# Mutating a minibinder against a YopX domain protein

A single arginine stands out among the acidic, polar and hydrophobic side chains of this site on the YopX protein domain-containing protein from Tenacibaculum soleae. The binder is a helical miniprotein of 73 residues. Every structure and binding outcome described here comes from computation rather than experiment.

Target sequence: MENRKIKFRFWDIKLKVMCYRLPLLNDFNHPEIMPLQFTGFYDKIGKEIYEGDILSDYTQTDEGVLQSKMQVFFDEKKGGWRLDNSFNQDKTSSVSLWLELNDYQYKIMGNVYLDSIVK

Starting binder: MRRLFFFLFRISRKYRFSPPVVEVLEAIIESPSYSSDSLERIFRKEVKRRGLSRKDKKIARFFFFKLLSLLLQ

Co-folded model of the target and the binder:
């Protein structure tokens, strides 16, 4: 039986900083610390995809470049990692992360927490 | 829905969609159900069934996400 890699990043809501440290017990119970889980999947260049990451894919046309952007989230009702296209609070339009990675070549371009600072 | 077919007509002319791309996106607009799960399932089935090229798959996906956003707002 293979052990699944369990890894986290921590978003400090108050300081607005992404922390890349080993987890402390309080990190999972602190109201101002948001644990962001490693999904177990990798982008097209082999980087680890984490909860909240923004994935992008491009295609060129005669009319310019078409870019798709999607945020990574865990859908508790569907029991799996998904890509949300809506970027709204309810994440109303989403698709399966693993099916998209099977069919398309996504690259991590940022995450929703750091990008929200830049407004 | 009439405005969604106008949208499809406009983008198909602008980006010069091949017939299979148009047919995939028409199937999305004509879907009997507008939930994320049902639309995703239809999209993947139609892309596979129609044998889209790699470039056409990406074009269809880009506009599938546009339709998904419009349909599920």
């Amino acid at each position: 039986m293979e052990n699944r890699k369990i890894k986290f990043r921590f978003w400090d809501i108050k300081l607005k900083v992404m922390c890349y440290r080993l987890p402390l017990l309080n990190d999972f119970n602190h109201p101002e610390i948001m644990p962001l889980q490693f999904t177990g999947f990798y982008d097209k260049i082999g980087k680890e995809i984490y909860e909240g990451d923004i994935l992008s894919d491009y295609t060129q046309t005669d009319e310019g470049v078409l870019q798709s952007k999607m945020q990574v989230f865990f859908d508790e009702k569907k029991g799996g990692w998904r890509l949300d296209n809506s970027f709204n609070q309810d994440k109303t339009s989403s698709v399966s992360l693993w099916l998209e990675l099977n069919d398309y070549q996504y690259k991590i371009m940022g995450n929703v927490y750091l990008d929200s600072i830049v407004k | 829905m009439r405005r969604l077919f106008f949208f499809l007509f406009r983008i198909s002319r602008k980006y010069r969609f091949s017939p299979p791309v148009v047919e995939v996106l028409e199937a999305i607009i004509e879907s009997p159900s507008y939930s994320s799960d049902s639309l995703e399932r239809i999209f993947r089935k139609e892309v596979k069934r129609r044998g889209l090229s790699r470039k056409d798959k990406k074009i269809a996906r880009f506009f599938f996400f546009k339709l998904l956003s419009l349909l599920l707002q």

Binder helix 3 faces target Arg82 and the stretch from Ser94 to Asp103. Helix 4 spans target Asp57, Leu66, Met70 and Tyr104, while helix 1 meets the loop around target Glu63. Each trial mutates the running best, initially the starting binder.

## Trial 1: S36A+F63Y+F65Y

There is reason to expect that S36A+F63Y+F65Y makes binding much weaker. Binder Ser36 originally hydrogen-bonds to the backbone of target Ser94, which alanine's side chain cannot do. On helix 4, Phe63 rests on target Leu66, and Phe65 on Met70, Asn85 and Val95. Added hydroxyls may suit these largely hydrophobic contacts poorly, but the mutant has no reliable placement to inspect.

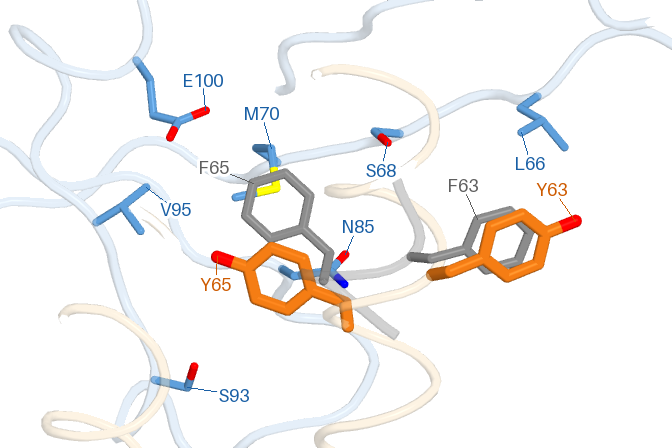
F65Y and F63Y, with old side chains in gray, new ones in orange and target residues, including Leu66, Met70 and Val95, in blue. Here and below, any dashes link polar atoms that lie close in one sampled model; the text counts only contacts that most of the models share.

## Trial 2: Y15K+R44L+F64V

Per the model, Y15K+R44L+F64V probably lowers affinity sharply. Binder Tyr15 had lain against target Thr61, Glu63 and Leu66, whereas Phe64 only grazed Val95. Binder Arg44 had touched target Leu99 and formed salt bridges with Glu100 and Asp103, which leucine cannot replace. The bound arrangement is again too uncertain to show which loss matters.

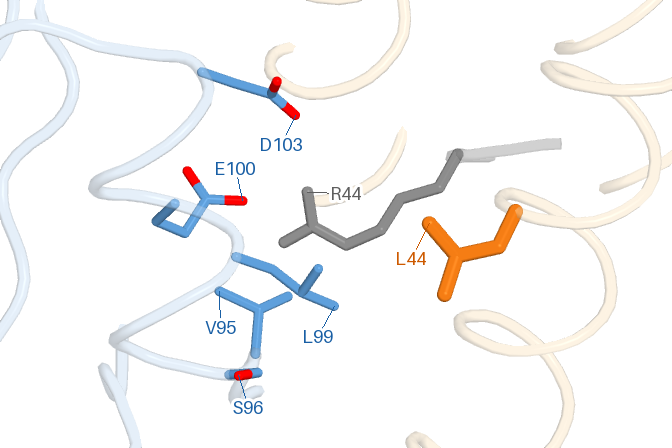
R44L beside target Leu99, Glu100 and Asp103.

## Trial 3: K57W+L68N

If K57W+L68N is applied, binding is predicted to go down. Binder Lys57 had bonded to target Tyr104 through its backbone; tryptophan also hydrogen-bonds there and leans on Asp103 and Tyr104. Binder Asn68 trades leucine's packing on target Ser93 for a hydrogen bond. Losses elsewhere may outweigh these gains, as binder Lys14, Arg16 and Lys55 let go of target Glu63, Asp62 and Gln60, respectively.

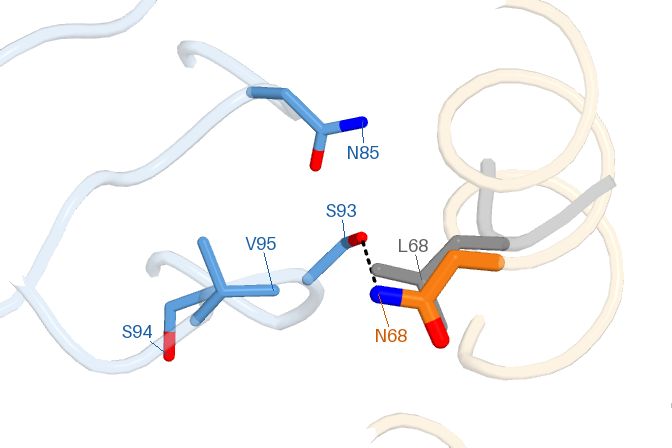
L68N near target Ser93, Ser94 and Val95.

## Trial 4: D37L+K57S

Relative to the running best, D37L+K57S leaves the predicted association about the same. Leu37 on binder helix 3 keeps the contact with target Lys78 but gives up aspartate's salt bridge to Arg82. Binder Ser57 still hydrogen-bonds to target Tyr104. The bridge may be dispensable because binder Glu40 also pairs with Arg82.

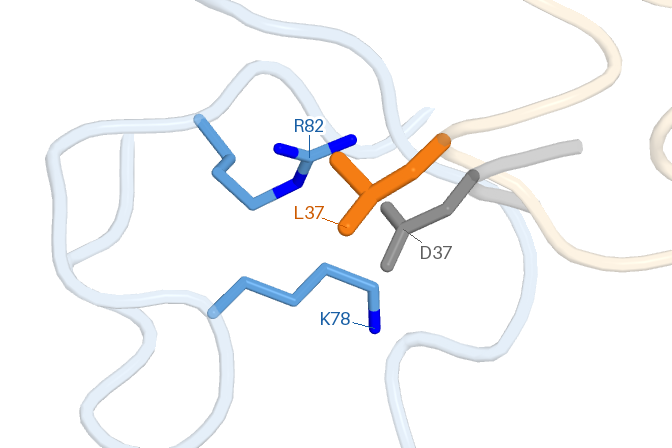
D37L with target Lys78 and Arg82.

## Trial 5: K14A+Y15F

K14A+Y15F can be expected to weaken binding. On binder helix 1, Phe15 preserves the tyrosine's contacts with target Thr61, Glu63 and Leu66, but Ala14 scarcely reaches Glu63, where lysine had rested. The salt bridge from binder Arg16 to target Asp62 also disappears. Less positive charge beside this acidic loop is a plausible cause, though the missing hydroxyl may contribute.

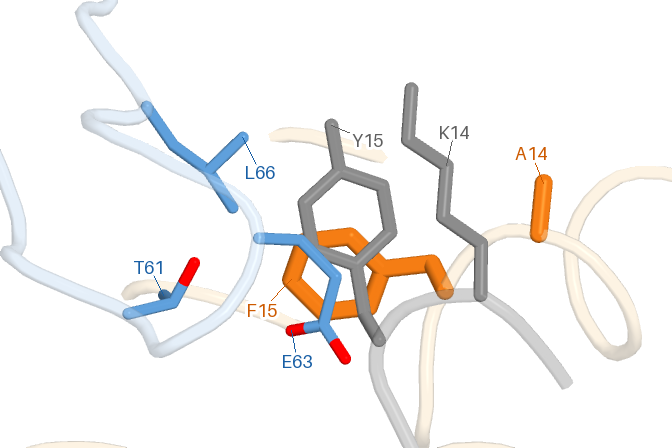
Y15F and K14A near target Thr61, Glu63 and Leu66.

## Trial 6: F65L+S69K

According to the model, F65L+S69K probably boosts affinity. Binder Leu65 keeps phenylalanine's contacts with target Met70 and Asn85, drops Val95, and gains a backbone hydrogen bond to Asn85. One turn along, Lys69 reaches target Ser86, where serine had no lasting partner. The smaller hydrophobe may let helix 4 settle while lysine extends the interface. Both mutations are carried forward.

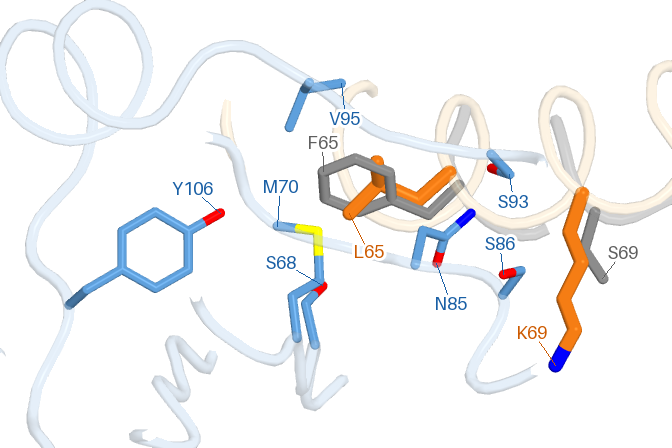
F65L and S69K with target Met70, Asn85, Ser86 and Val95.

## Trial 7: E40F+R44I

With E40F+R44I, predicted binding falls steeply. Binder Glu40 had paired with target Arg82 and hydrogen-bonded to the Ser96 backbone; phenylalanine retains only the contact with Val95. Binder Ile44 loses arginine's hold on target Leu99, Glu100 and Asp103, and binder Arg61 parts from target Asp57. Hydrophobic side chains appear unable to satisfy this charged surface.

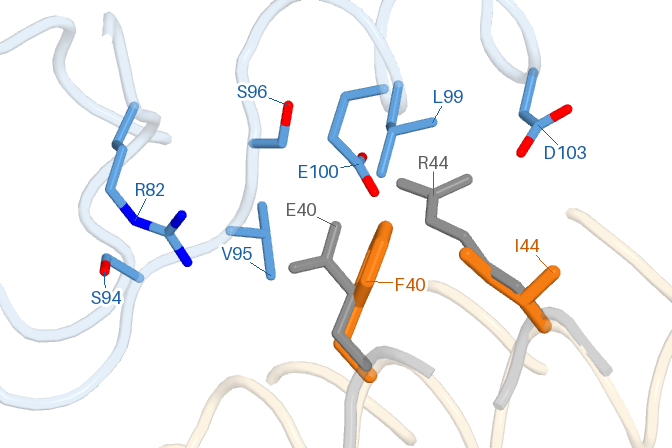
E40F and R44I facing target Arg82, Val95, Glu100 and Asp103.

## Trial 8: R44H+K55Y

Compared with the running best, R44H+K55Y hardly alters the modelled association. Binder His44 still touches target Leu99 and replaces arginine's salt bridges with a hydrogen bond to Asp103. Binder Tyr55 settles on target Thr59, which lysine only brushed. A polar contact may suffice at position 44, unless the tyrosine is offsetting a loss.

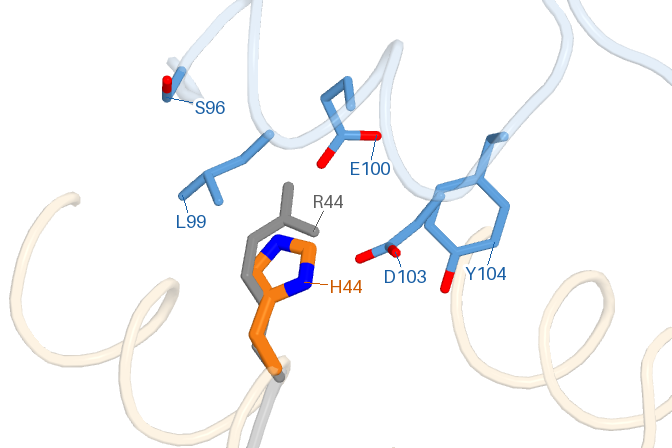
R44H near target Leu99, Glu100 and Asp103.

## Trial 9: F63D+L72R

There are grounds to expect far weaker binding from F63D+L72R. Binder Asp63 abandons phenylalanine's contact with target Leu66, and binder Tyr15 also slips off Leu66 and Glu63. Near the end of helix 4, Arg72 rests on target Thr92, which leucine only skimmed. Replacing a ring with a charge beside exposed Leu66 is the likelier problem, although neither mutation is tested alone.

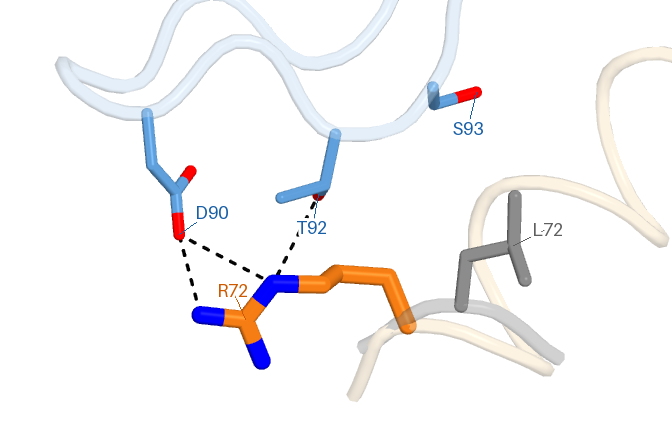
L72R beside target Asp90, Thr92 and Ser93.

## Trial 10: L65T+K69N

The model suggests that L65T+K69N greatly lowers affinity. Binder Thr65 makes only glancing contact with target Met70 and Asn85, losing leucine's backbone hydrogen bond. Binder Asn69 touches target Phe87 instead of Ser86. Threonine is probably too short and polar for this patch, and the disturbance extends to helix 3, where Ser36 and Asp37 lose their target partners.

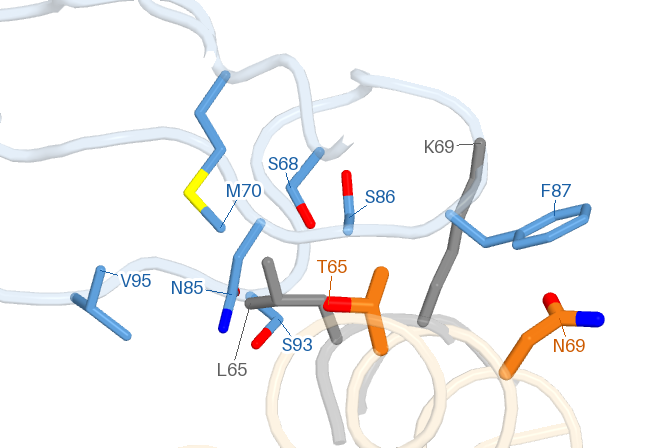
L65T and K69N with target Met70, Asn85, Ser86 and Phe87.

## Trial 11: E40Q+R61K

If E40Q+R61K is introduced, binding is expected to stay flat. Binder Gln40 loses the salt bridge to target Arg82 but keeps the Ser96 backbone bond and no longer places a negative charge near Glu100. Binder Lys61 retains arginine's links to target Asp57, Tyr104 and Tyr106, though not Glu100. Lost attraction and relieved repulsion may roughly cancel.

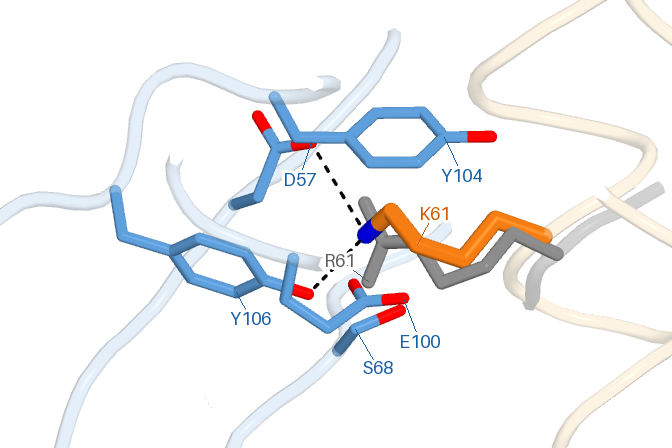
R61K among target Asp57, Glu100, Tyr104 and Tyr106.

## Trial 12: R16K+R61K+F62Y

Relative to the running best, R16K+R61K+F62Y strengthens the predicted association. In the binder loop, Lys16 forfeits arginine's salt bridge to target Asp62. Binder Lys61 now sits against target Glu100 and Tyr104, keeping the Glu100 bridge but releasing Asp57 and Tyr106. Binder Tyr62 covers target Leu66 and Gln67 as phenylalanine did. These contacts do not explain the gain. All three mutations are carried forward.

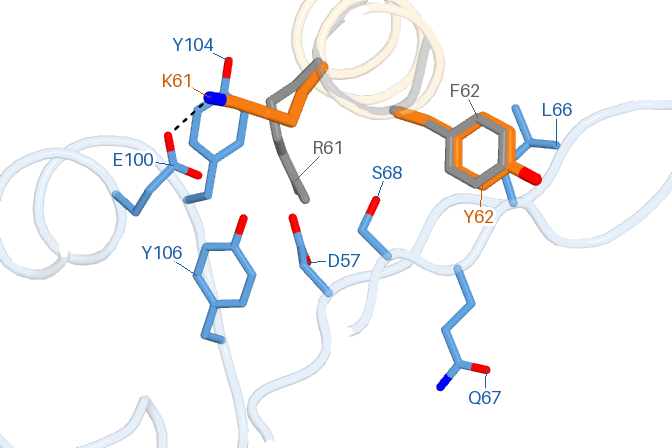
R61K and F62Y with target Leu66, Gln67, Glu100 and Tyr104.

## Trial 13: Y15W+E40Q+K55Q

Y15W+E40Q+K55Q is expected to make binding much weaker. Binder Trp15 adds target Gly64 to tyrosine's contacts, but neighboring Lys14 leaves Glu63. Binder Gln55 keeps lysine's bond to the target Gln60 backbone. Binder Gln40 switches from the backbone of target Ser96 to that of Ser94, which binder Ser36 releases. Neither Asp37 nor Gln40 now forms a salt bridge with target Arg82, suggesting a poorly seated helix 3.

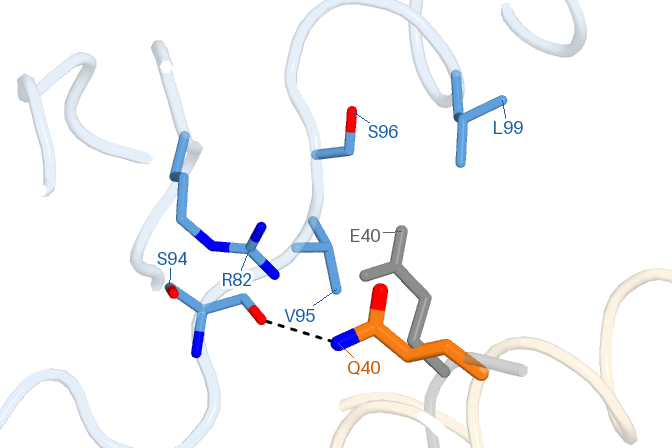
E40Q near target Arg82, Ser94 and Ser96.

## Trial 14: Y15W+K55Q

Per the model, Y15W+K55Q probably lowers affinity. Both new side chains keep their predecessors' contacts, yet binder Lys14 again leaves target Glu63, and binder Lys58 loses its bonds to target Asp57 and Tyr58. The larger ring may disturb its surroundings. The decline is milder than in trial 13, implicating E40Q in the additional loss there.

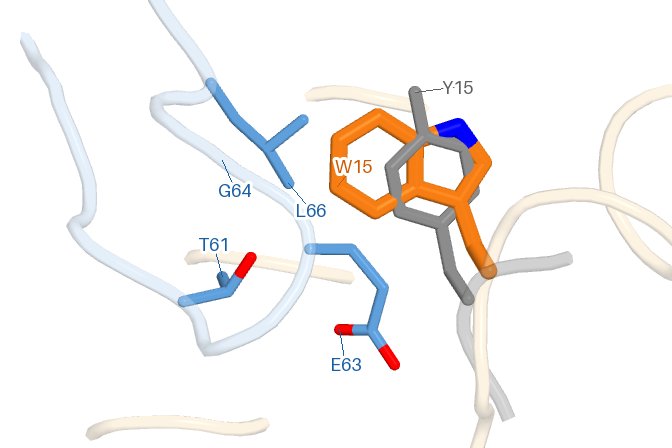
Y15W beside target Glu63, Gly64 and Leu66.

## Trial 15: K61R+L65M+L72E

Applying K61R+L65M+L72E sends predicted binding sharply down. Binder Arg61 regains target Asp57 and Tyr106. Binder Met65 adds target Val95 to leucine's contacts but loses the backbone bond to Asn85. Binder Glu72 hydrogen-bonds to target Thr92 and Ser93, where leucine bonded to Thr92 through its backbone, but it brings a negative charge close to Asp90. That repulsion and the lost Asn85 bond may outweigh the added contacts.

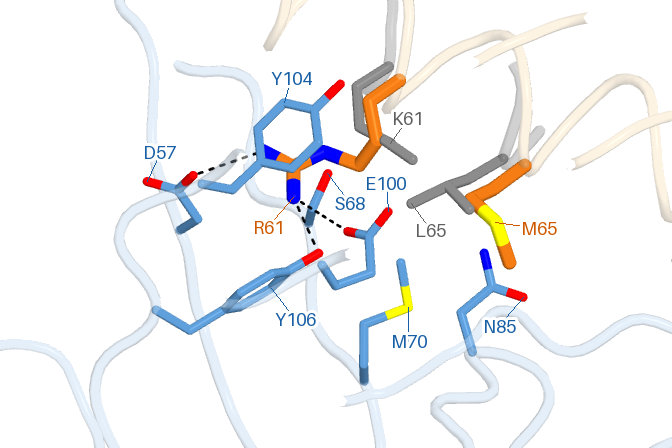
K61R and L65M with target Asp57, Met70, Asn85 and Glu100.

## Trial 16: Y15W+E40Q

Against the running best, Y15W+E40Q greatly weakens the computed association. Binder Trp15 keeps target Glu63 and Leu66, while Lys14 once more loses contact. Binder Gln40 again gives up target Arg82 and Ser96 for the Ser94 backbone, apparently displacing binder Ser36. The resemblance to trial 13 shows that K55Q is not needed for the large predicted loss.

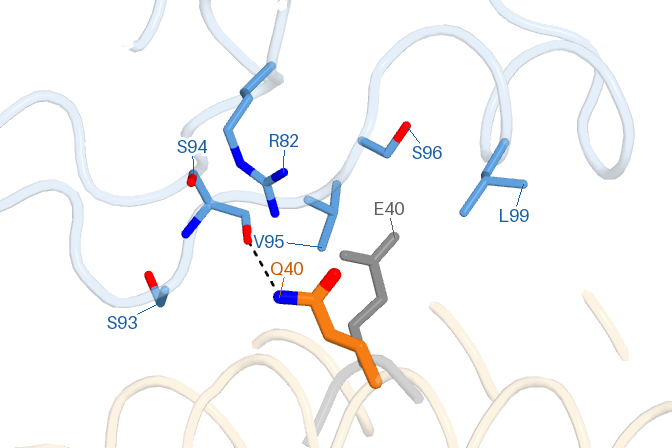
E40Q with target Arg82, Ser94, Val95 and Ser96.

## Trial 17: E40I+K55Y+Y62L

There is reason to expect much weaker binding with E40I+K55Y+Y62L. Binder Ile40 cannot reproduce glutamate's polar bonds to target Arg82 and Ser96. Tyr55 replaces the lysine bonded to target Gln60, and Leu62 removes the ring covering target Leu66 and Gln67. No dependable complex emerges, but K55Y was tolerated in trial 8, so suspicion falls on the other two.

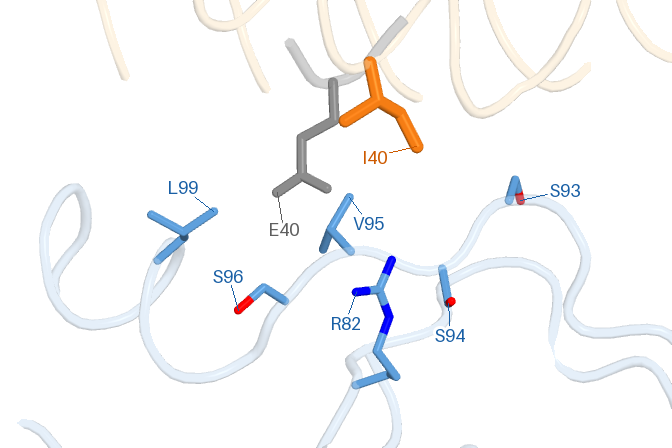
E40I near target Arg82, Val95 and Ser96.

## Trial 18: E40Q+K58G

In the model, E40Q+K58G probably leaves affinity unchanged. Binder Gln40 loses the bridge to target Arg82 but keeps the Ser96 backbone bond and hydrogen-bonds to Glu100. Binder Gly58 surrenders lysine's extensive contacts around target Asp57, Thr59 and Tyr104, while binder Lys61 takes over the Asp57 salt bridge, perhaps compensating. As in trial 11, Gln40 is tolerated when it stays on Ser96.

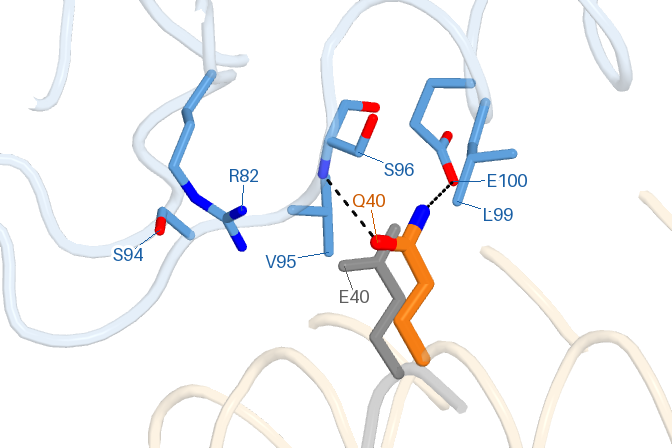
E40Q among target Arg82, Ser96, Leu99 and Glu100.

## The final design

The overall best comes from trial 12 and carries R16K+R61K+F62Y+F65L+S69K. Its interface is modelled with confidence, and it is predicted to bind far better than the starting binder.

Final binder: MRRLFFFLFRISRKYKFSPPVVEVLEAIIESPSYSSDSLERIFRKEVKRRGLSRKDKKIAKYFFLKLLKLLLQ

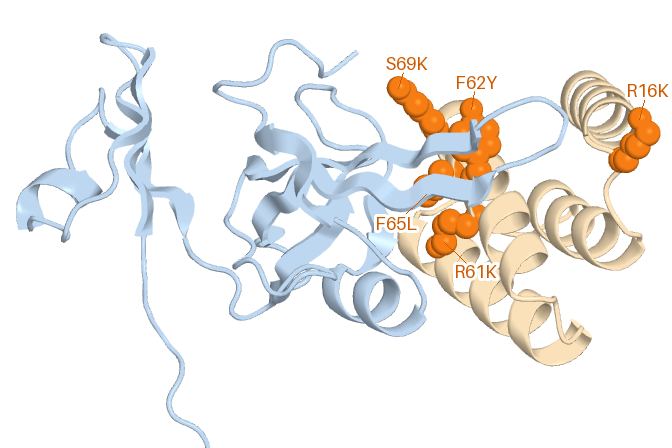
The final complex, with the target in pale blue, the binder in pale orange and side chains that differ from the start as orange spheres.

## What the target wants

Because mutations come in groups, preferences at single positions are inferences. On binder helix 4, the predictions favor aromatic rings at 62 and 63 against target Leu66, leucine at 65 against Met70 and Asn85, and lysine at 69 reaching Ser86. They also favor positive charge at 58 or 61 toward target Asp57 and Glu100, with lysine at 61 in the best design.

On helix 3, they favor polar side chains: serine at 36 for the target Ser94 backbone, glutamate at 40 for Arg82 and the Ser96 backbone, and arginine or histidine at 44 for Asp103. Glutamine at 40 is tolerated in some combinations but costly alongside Trp15, while position 37 appears more forgiving. On helix 1, Lys14 and Tyr15 remain the preferred partners for target Glu63.

The predictions argue against combinations that put purely hydrophobic side chains at binder positions 40 or 44, acids at 63 or 72, threonine at 65 or tryptophan at 15. They also caution against pursuing extra contacts that cost the existing hydrogen bonds to the target backbone.